# Reading a Minibinder Interface One Mutation at a Time

The target is a nuclease A inhibitor family protein from Emticicia.

Target sequence: MSEIIQTAEKSFVETLTESVNGLFYPSESDEKIKVIDWQADNPAPFDTILFRKYIGVVPSVRVEVLPWEKFFDAIIIEKDWWTDFEKQRAASFLKVKELITANLTNIEYLRAGNRVEFEAYLIGQDKEGKWKGLKTLIIET

Starting minibinder: PTPAKRREYESAYGLGLRQLATLQRIVRELEASGDNSGDARQILSHYKRRVIRTKEKLRILAAKLAA

Computed backbone of the complex, before any changes:
């Protein structure tokens, strides 16, 4: 290791942001993925009332909790009609999943909105107990 | 294909058609904007490539449905 050259160690948030740059979550709209970096300390387990506060939704907005693996399985589990593009995208998302599981605990997958259009959130806690994750828009008509 | 696989292919084909419609609308809007900047050309090229890839997926699914 060279003591003359120091490179700044990238944070988890920076590394995660780079990993999703240029990726689109497949749905009817194929939307970009944003990184969540909520600074407030949050208790475990994840509280959906607190989640609603963070995302700023009124009580009538439906919030659904899903097994967190389903966020990734929809993109990564190969189908026999995939082109090379879907295979390459799956490989990219596998790396994202590895980053998430290596760095976050208590991972939750939440959907906020209606049956046709909703925001998908994949949120976990870092070592300091702060919530980090991914957000995207899904359209399914 | 088995009935379960046929339903899978039909579902994926339908989604692909909706994806294609969305992408083609975006391409039309970008072309209609009249913005010929370098950034605008890159964005248009990106969406045109996605149109091509979506059509390839649809062709594969159509072939599997026809089998």
């Amino acid at each position: 290791m060279s003591e003359i050259i120091q490179t700044a160690e990238k944070s988890f948030v920076e590394t995660l942001t780079e990993s999703v740059n240029g990726l689109f979550y497949p749905s009817e709209s194929d939307e970009k993925i944003k990184v969540i970096d909520w600074q407030a300390d949050n208790p475990a387990p994840f509280d959906t009332i607190l989640f609603r506060k963070y995302i700023g939704v009124v009580p009538s907005v439906r919030v659904e909790v899903l097994p967190w693996e389903k966020f990734f399985d929809a993109i990564i589990i190969e189908k026999d009609w995939w082109t090379d593009f879907e295979k390459q995208r799956a490989a990219s998302f596998l790396k994202v999943k590895e980053l998430i599981t290596a760095n976050l605990t208590n991972i939750e997958y939440l959907r906020a909105g209606n049956r046709v259009e909703f925001e998908a959130y994949l949120i976990g806690q870092d070592k300091e107990g702060k919530w980090k994750g991914l957000k995207t828009l899904i359209i399914e008509t | 294909p088995t009935p379960a696989k046929r339903r899978e292919y039909e579902s994926a084909y339908g989604l692909g058609l909706r994806q294609l419609a969305t992408l083609q609308r975006i391409v039309r809007e970008l072309e209609a904007s009249g913005d010929n900047s370098g950034d605008a050309r890159q964005i248009l090229s990106h969406y045109k490539r996605r149109v091509i890839r979506t059509k390839e997926k649809l062709r594969i699914l159509a072939a599997k449905l026809a089998a």

All structures and binding effects described here come from a computational model, and none is measured in an experiment.

## The target loop from S27 to E31

The first variant carries I26K in the binder's first helix, where isoleucine has no consistent contact with the target. It ranks far better than the start and becomes the baseline, the design on which further mutations are made and judged. Lysine forms a salt bridge with target E31, so a positive, polar group probably suits this acidic loop. Elsewhere, binder T22 meets target S29 and binder I43 meets target F24 and K32, while binder R18 loses a hydrogen bond to target T141.

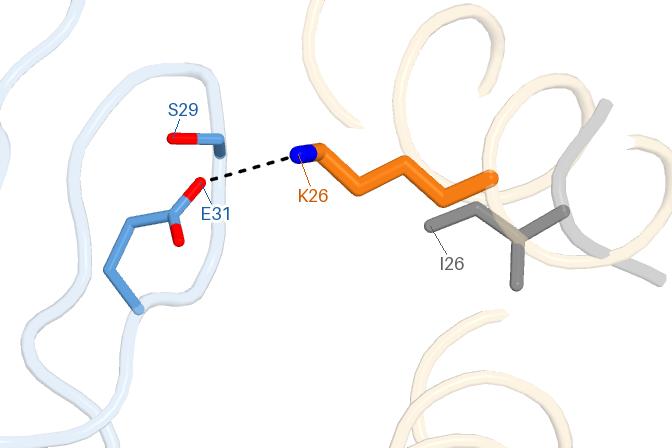
I26K is shown near target S29 and E31, with the old side chain gray, the new one orange and target residues blue. Here and below, any dashes link polar atoms that lie close in one sampled model; only those that persist from model to model count as bonds in the text.

Next, K26L replaces that lysine, the partner of target E31, with leucine. By the model, this variant is less likely to bind, and K26 stays. Leucine finds no lasting partner, and the contact between binder T22 and target S29 is among those lost. Like isoleucine, it seems to offer the polar loop little.

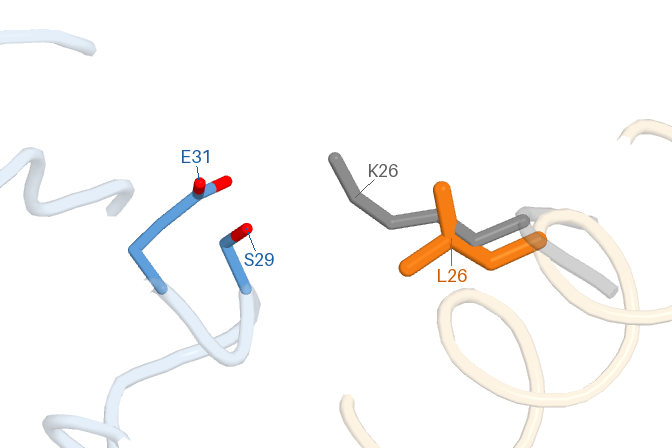
K26L is shown with target S29 and E31.

Binder Q19 hydrogen-bonds to the backbone of target S27 and rests against target E28. Q19F puts an aromatic ring there, and the variant ranks far worse. The model cannot place the binder reliably, so no new contacts can be read. Plausibly, the ring crowds the loop while removing the backbone bond.

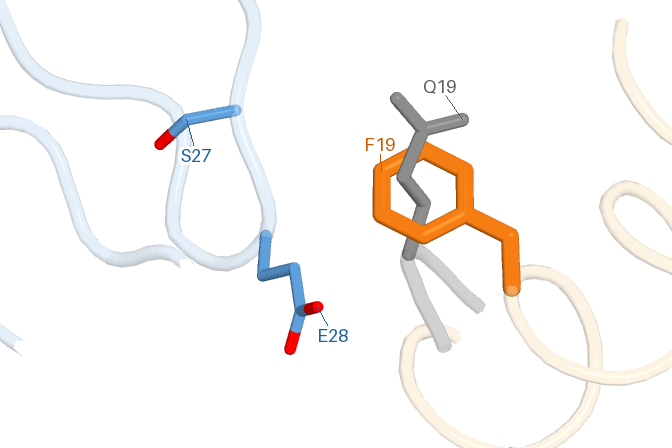
Q19F appears beside target S27 and E28.

## Around target D80 and W81

Near the start of the first helix, K5D reverses the charge of a lysine that forms a salt bridge with target D80. The result ranks worse than the baseline. Aspartate makes no stable contact, and the likely cost is the lost attraction, perhaps with some repulsion between the acids.

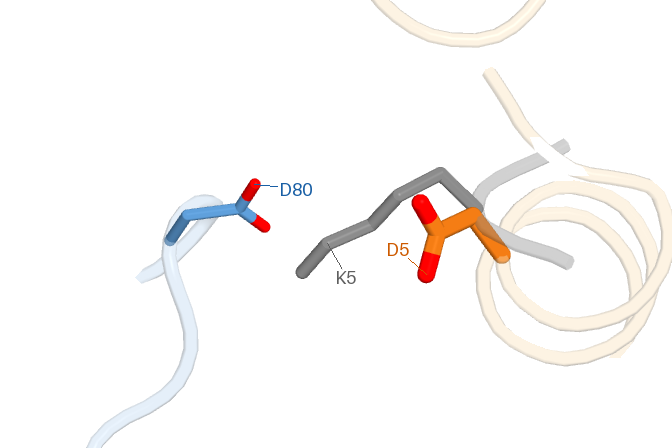
K5D is drawn with target D80.

A12I enlarges a binder alanine that lies against target W81. The model rates this variant far less likely to bind and gives no trustworthy arrangement of the complex. A branched side chain probably needs more room than the tryptophan leaves, so A12 remains.

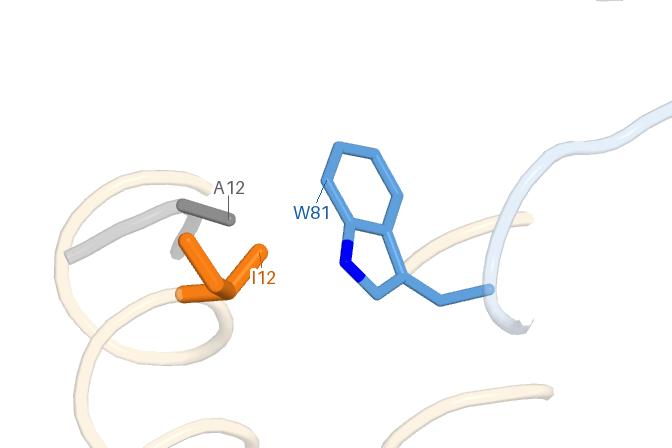
A12I is shown next to target W81.

## The stretch from target N21 to K32

On the binder's second helix, H46 touches target F24 and D30 and hydrogen-bonds to the latter. With H46L, the design ranks far worse. Leucine holds no regular contact, and the salt bridge from binder K26 to target E31 also disappears. Histidine may fit because its flat, polar ring can serve an aromatic neighbor and an acidic one together.

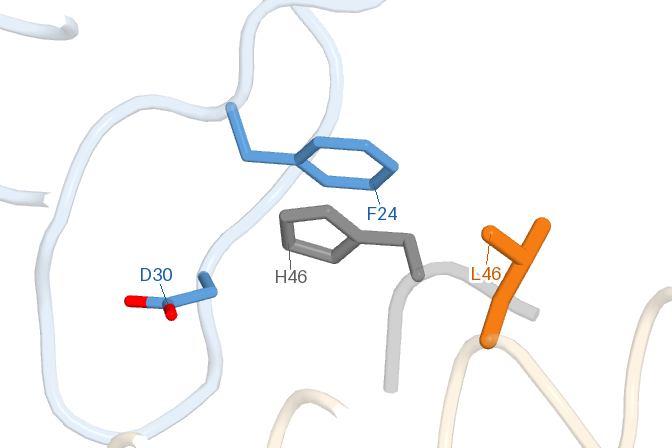
H46L appears with target F24 and D30.

R18H shortens a first-helix arginine that lies along target E28 and forms a salt bridge with it. Binding becomes far less likely, by the model. Histidine still hydrogen-bonds to E28, but the salt bridge is gone, as are the hydrogen bonds from binder Q19 and E8 to target S27 and W81, respectively. Arginine's reach and dependable charge appear to matter here.

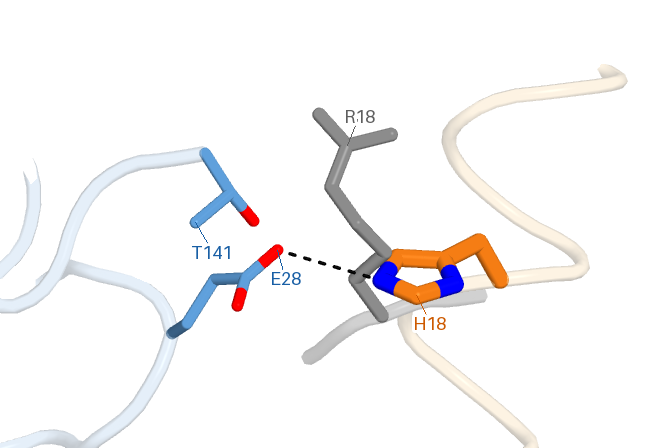
R18H is drawn with target E28 and T141.

In the second helix, I43S puts a small polar residue where isoleucine leans on target F24 and K32. This variant ranks better and becomes the baseline, keeping K26. Serine only grazes those residues, but target K32 gains a salt bridge with binder D39 and a hydrogen bond with binder Q42. Removing hydrophobic bulk may let the lysine reach polar partners, so the benefit of a mutation can lie with its neighbors.

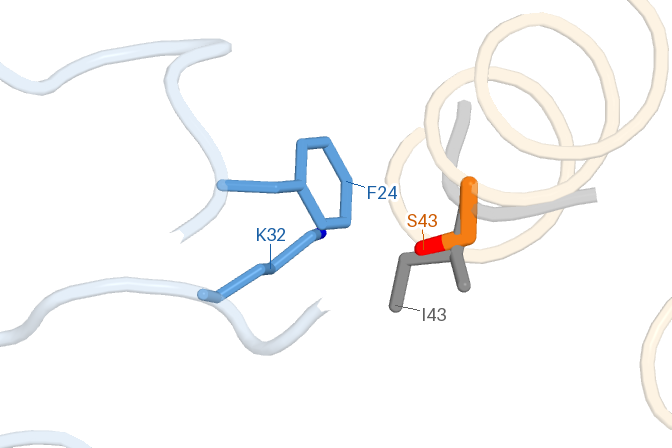
I43S is shown beside target F24 and K32.

Q42M then exchanges the glutamine bonded to target K32 for methionine. The ranking hardly moves, and the baseline stands. Methionine has no persistent target contact, which suggests that this hydrogen bond is dispensable.

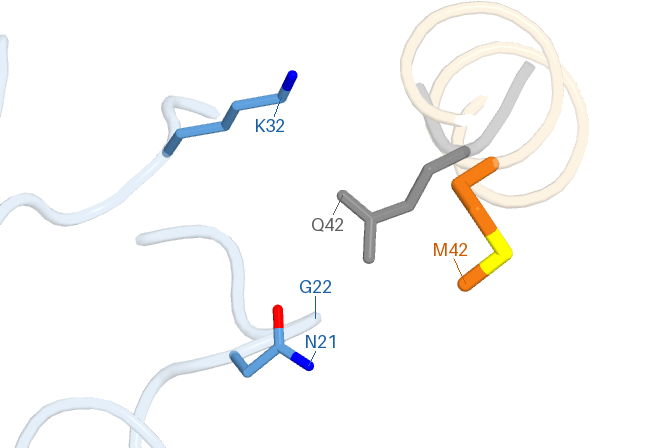
Q42M appears with target N21, G22 and K32.

## The rings of target F85 and F24

Farther along the second helix, R53Y changes an arginine that rests on target F85. The model finds the variant more likely to bind, and Y53 joins K26 and S43 in the baseline. Tyrosine touches the same residue, so the contacts alone do not explain the gain. Its ring may simply be a better match for phenylalanine.

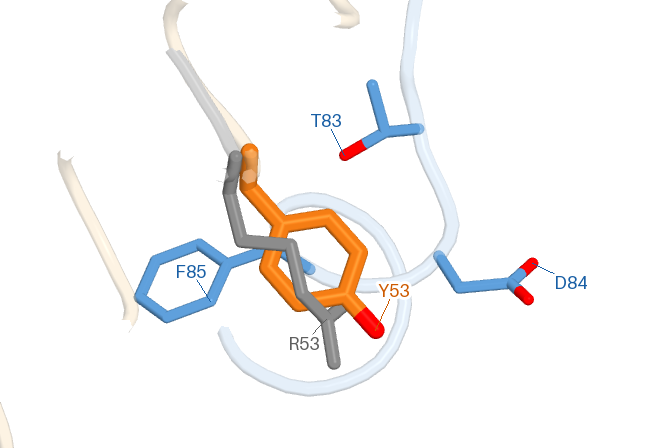
R53Y is shown with target T83, D84 and F85.

In this baseline, binder Q42 hydrogen-bonds to target N21. Q42F replaces its amide with a ring and ranks about the same, so it is not kept. Phenylalanine settles against target G22 and F24, apparently trading a polar contact for packing at no net gain.

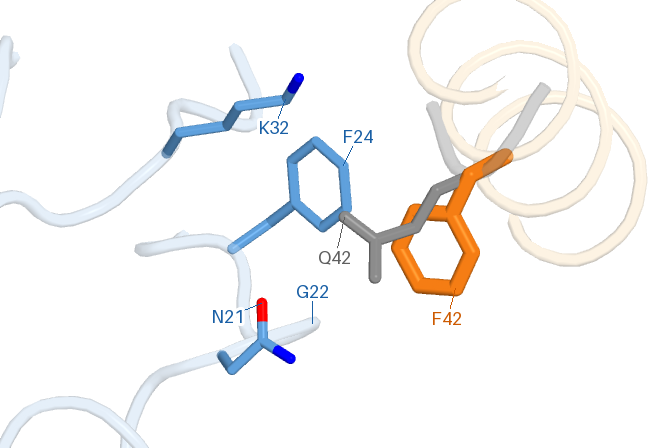
Q42F is drawn among target N21, G22, F24 and K32.

## Beside target S29 and N21

T22V swaps a hydroxyl for a methyl group on a first-helix residue that touches target S29. The variant is about as likely to bind as the baseline, by the model, and T22 stays. Valine keeps the contact, suggesting that the shared shape matters more than the hydroxyl.

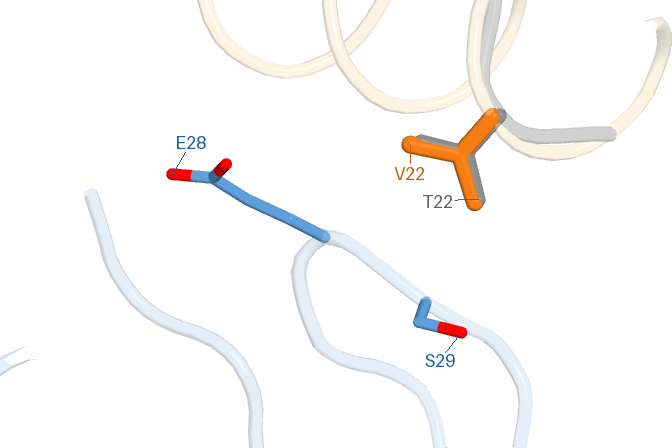
T22V appears near target E28 and S29.

Q42T shortens the binder side chain that bonds to target N21. It ranks level with the baseline and is set aside. Threonine makes no sustained contact. Taken with methionine and phenylalanine, this implies that position 42 contributes little of its own.

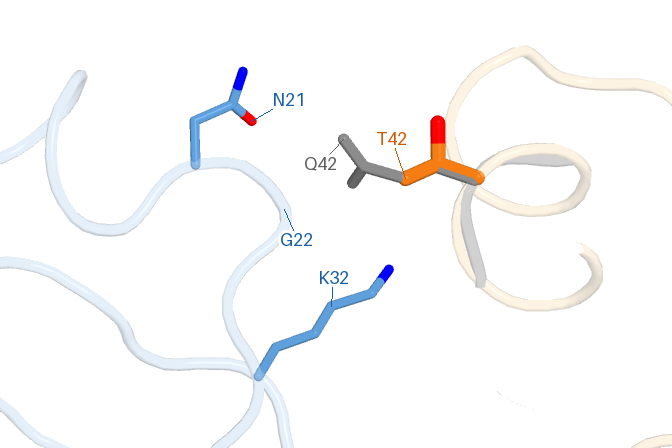
Q42T is shown with target N21, G22 and K32.

Binder K26 now hydrogen-bonds to target S29 and the backbone of target D30, besides pairing with target E31. K26H leaves the ranking essentially unchanged, and lysine is retained. Histidine keeps only the bond to S29. Since isoleucine and leucine both trail lysine, polar contact with the loop may matter more than the salt bridge itself.

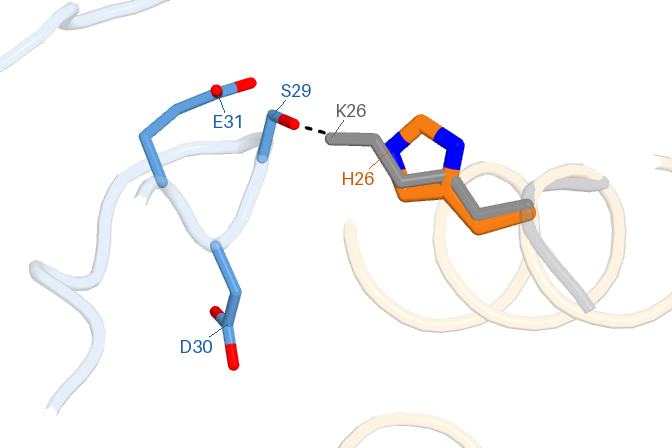
K26H is drawn with target S29, D30 and E31.

## From target K79 to E86

K57R places arginine where a second-helix lysine lies against target W81. The model sees no real change in the likelihood of binding, so K57 stays. Arginine keeps that contact, reaches target T83 and adds a salt bridge to target E86. Exposed charges already interact well with water, which may be why pairing them brings no advantage.

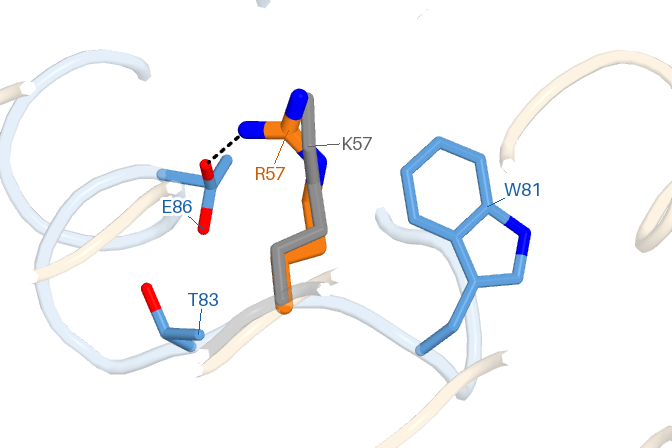
K57R appears with target W81, T83 and E86.

In the first helix, E8 hydrogen-bonds to target W81 but sits near the like charge of target D80. The shorter acid in E8D ranks much the same and is not carried forward. Aspartate preserves the bond, avoids D80 and forms a salt bridge with target K79. These contacts look more favorable and do not account for the flat result.

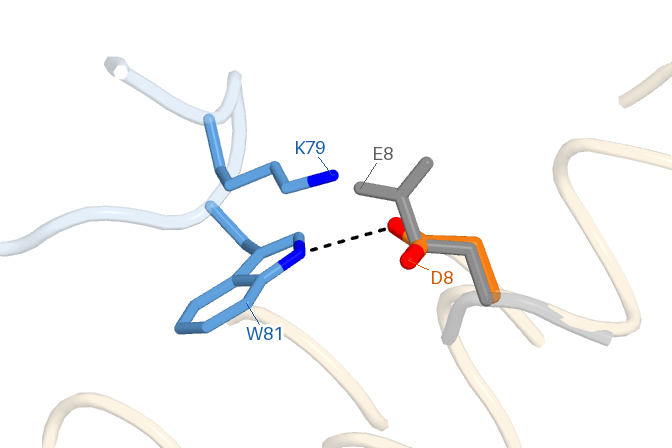
E8D is shown beside target K79 and W81.

## Target K32 and the adjoining loop

S43E introduces an acid where the binder's serine only brushes target F24 and K32. The variant ranks on a par with the baseline, which keeps serine. Glutamate contacts both residues and forms a salt bridge with K32, while binder Y47 loses touch with F24. Those changes may offset each other. Serine and glutamate each leave K32 with an acidic partner, a possible advantage over isoleucine.

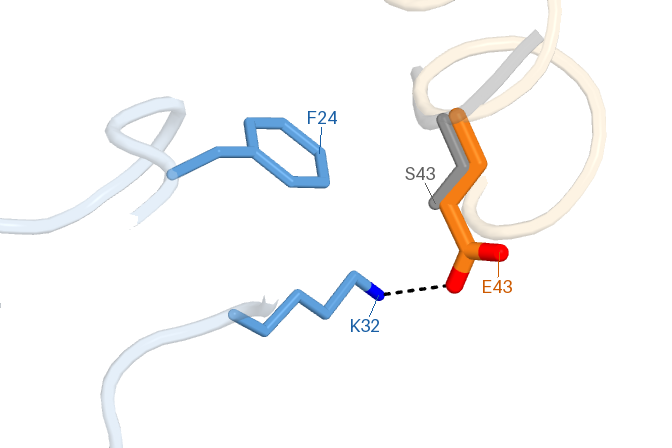
S43E is drawn with target F24 and K32.

Q19H alters the glutamine that bonds to the backbone of target S27 and touches target E28. By the model, it is less likely to bind, and Q19 stays. Histidine lies against target E28 and S29 and hydrogen-bonds to target D30. Binder T22, Y47 and R50 gain polar contacts, but binder K26 loses its bond to target S29. As with phenylalanine, a ring seems a poor substitute for glutamine's fit to the backbone, even when other contacts appear.

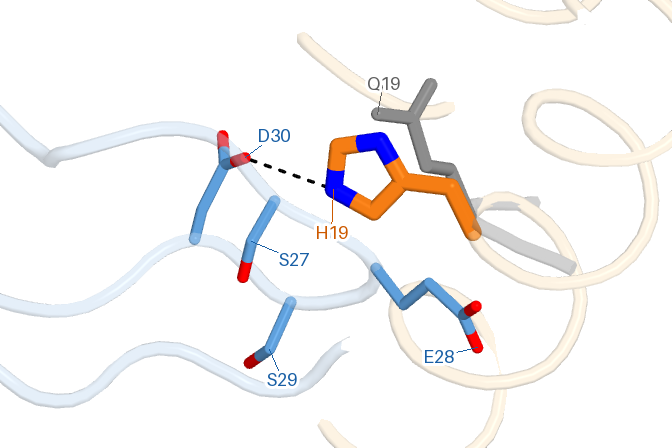
Q19H appears with target S27, E28, S29 and D30.

## The whole interface

The best design combines I26K, I43S and R53Y. It ranks far better than the start, and its interface is predicted with confidence.

Final sequence: PTPAKRREYESAYGLGLRQLATLQRKVRELEASGDNSGDARQSLSHYKRRVIYTKEKLRILAAKLAA

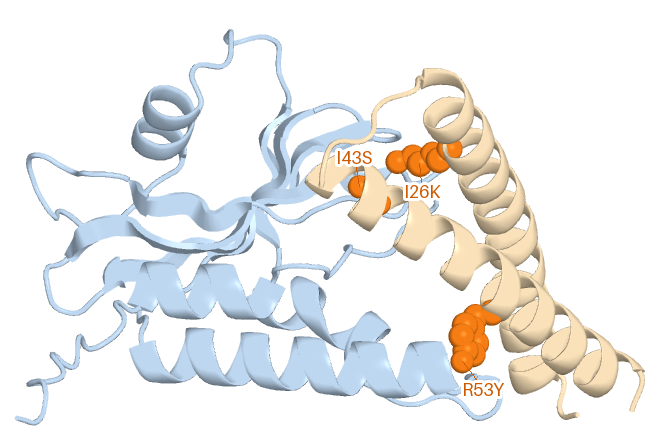
The final complex shows the target in pale blue and the binder in pale orange, with side chains that differ from the start as orange spheres.

Against the target's acidic S27 to E31 loop, the predictions favor positive or hydrogen-bonding binder side chains: arginine at 18, glutamine at 19, lysine or histidine at 26, and histidine at 46, which also meets target F24. Near target D80 and W81, they favor lysine at binder position 5 and a small alanine at 12. Tyrosine at binder position 53 is preferred to arginine against target F85, and serine or glutamate at binder position 43 suits the neighborhood of target K32.

Binder positions 8, 22, 42 and 57 tolerate the mutations tried, and added contacts there bring no predicted gain. The changes to avoid in the binder, by the model, are an acid at 5, bulk at 12, histidine at 18, rings at 19, and aliphatic side chains at 26 or 46.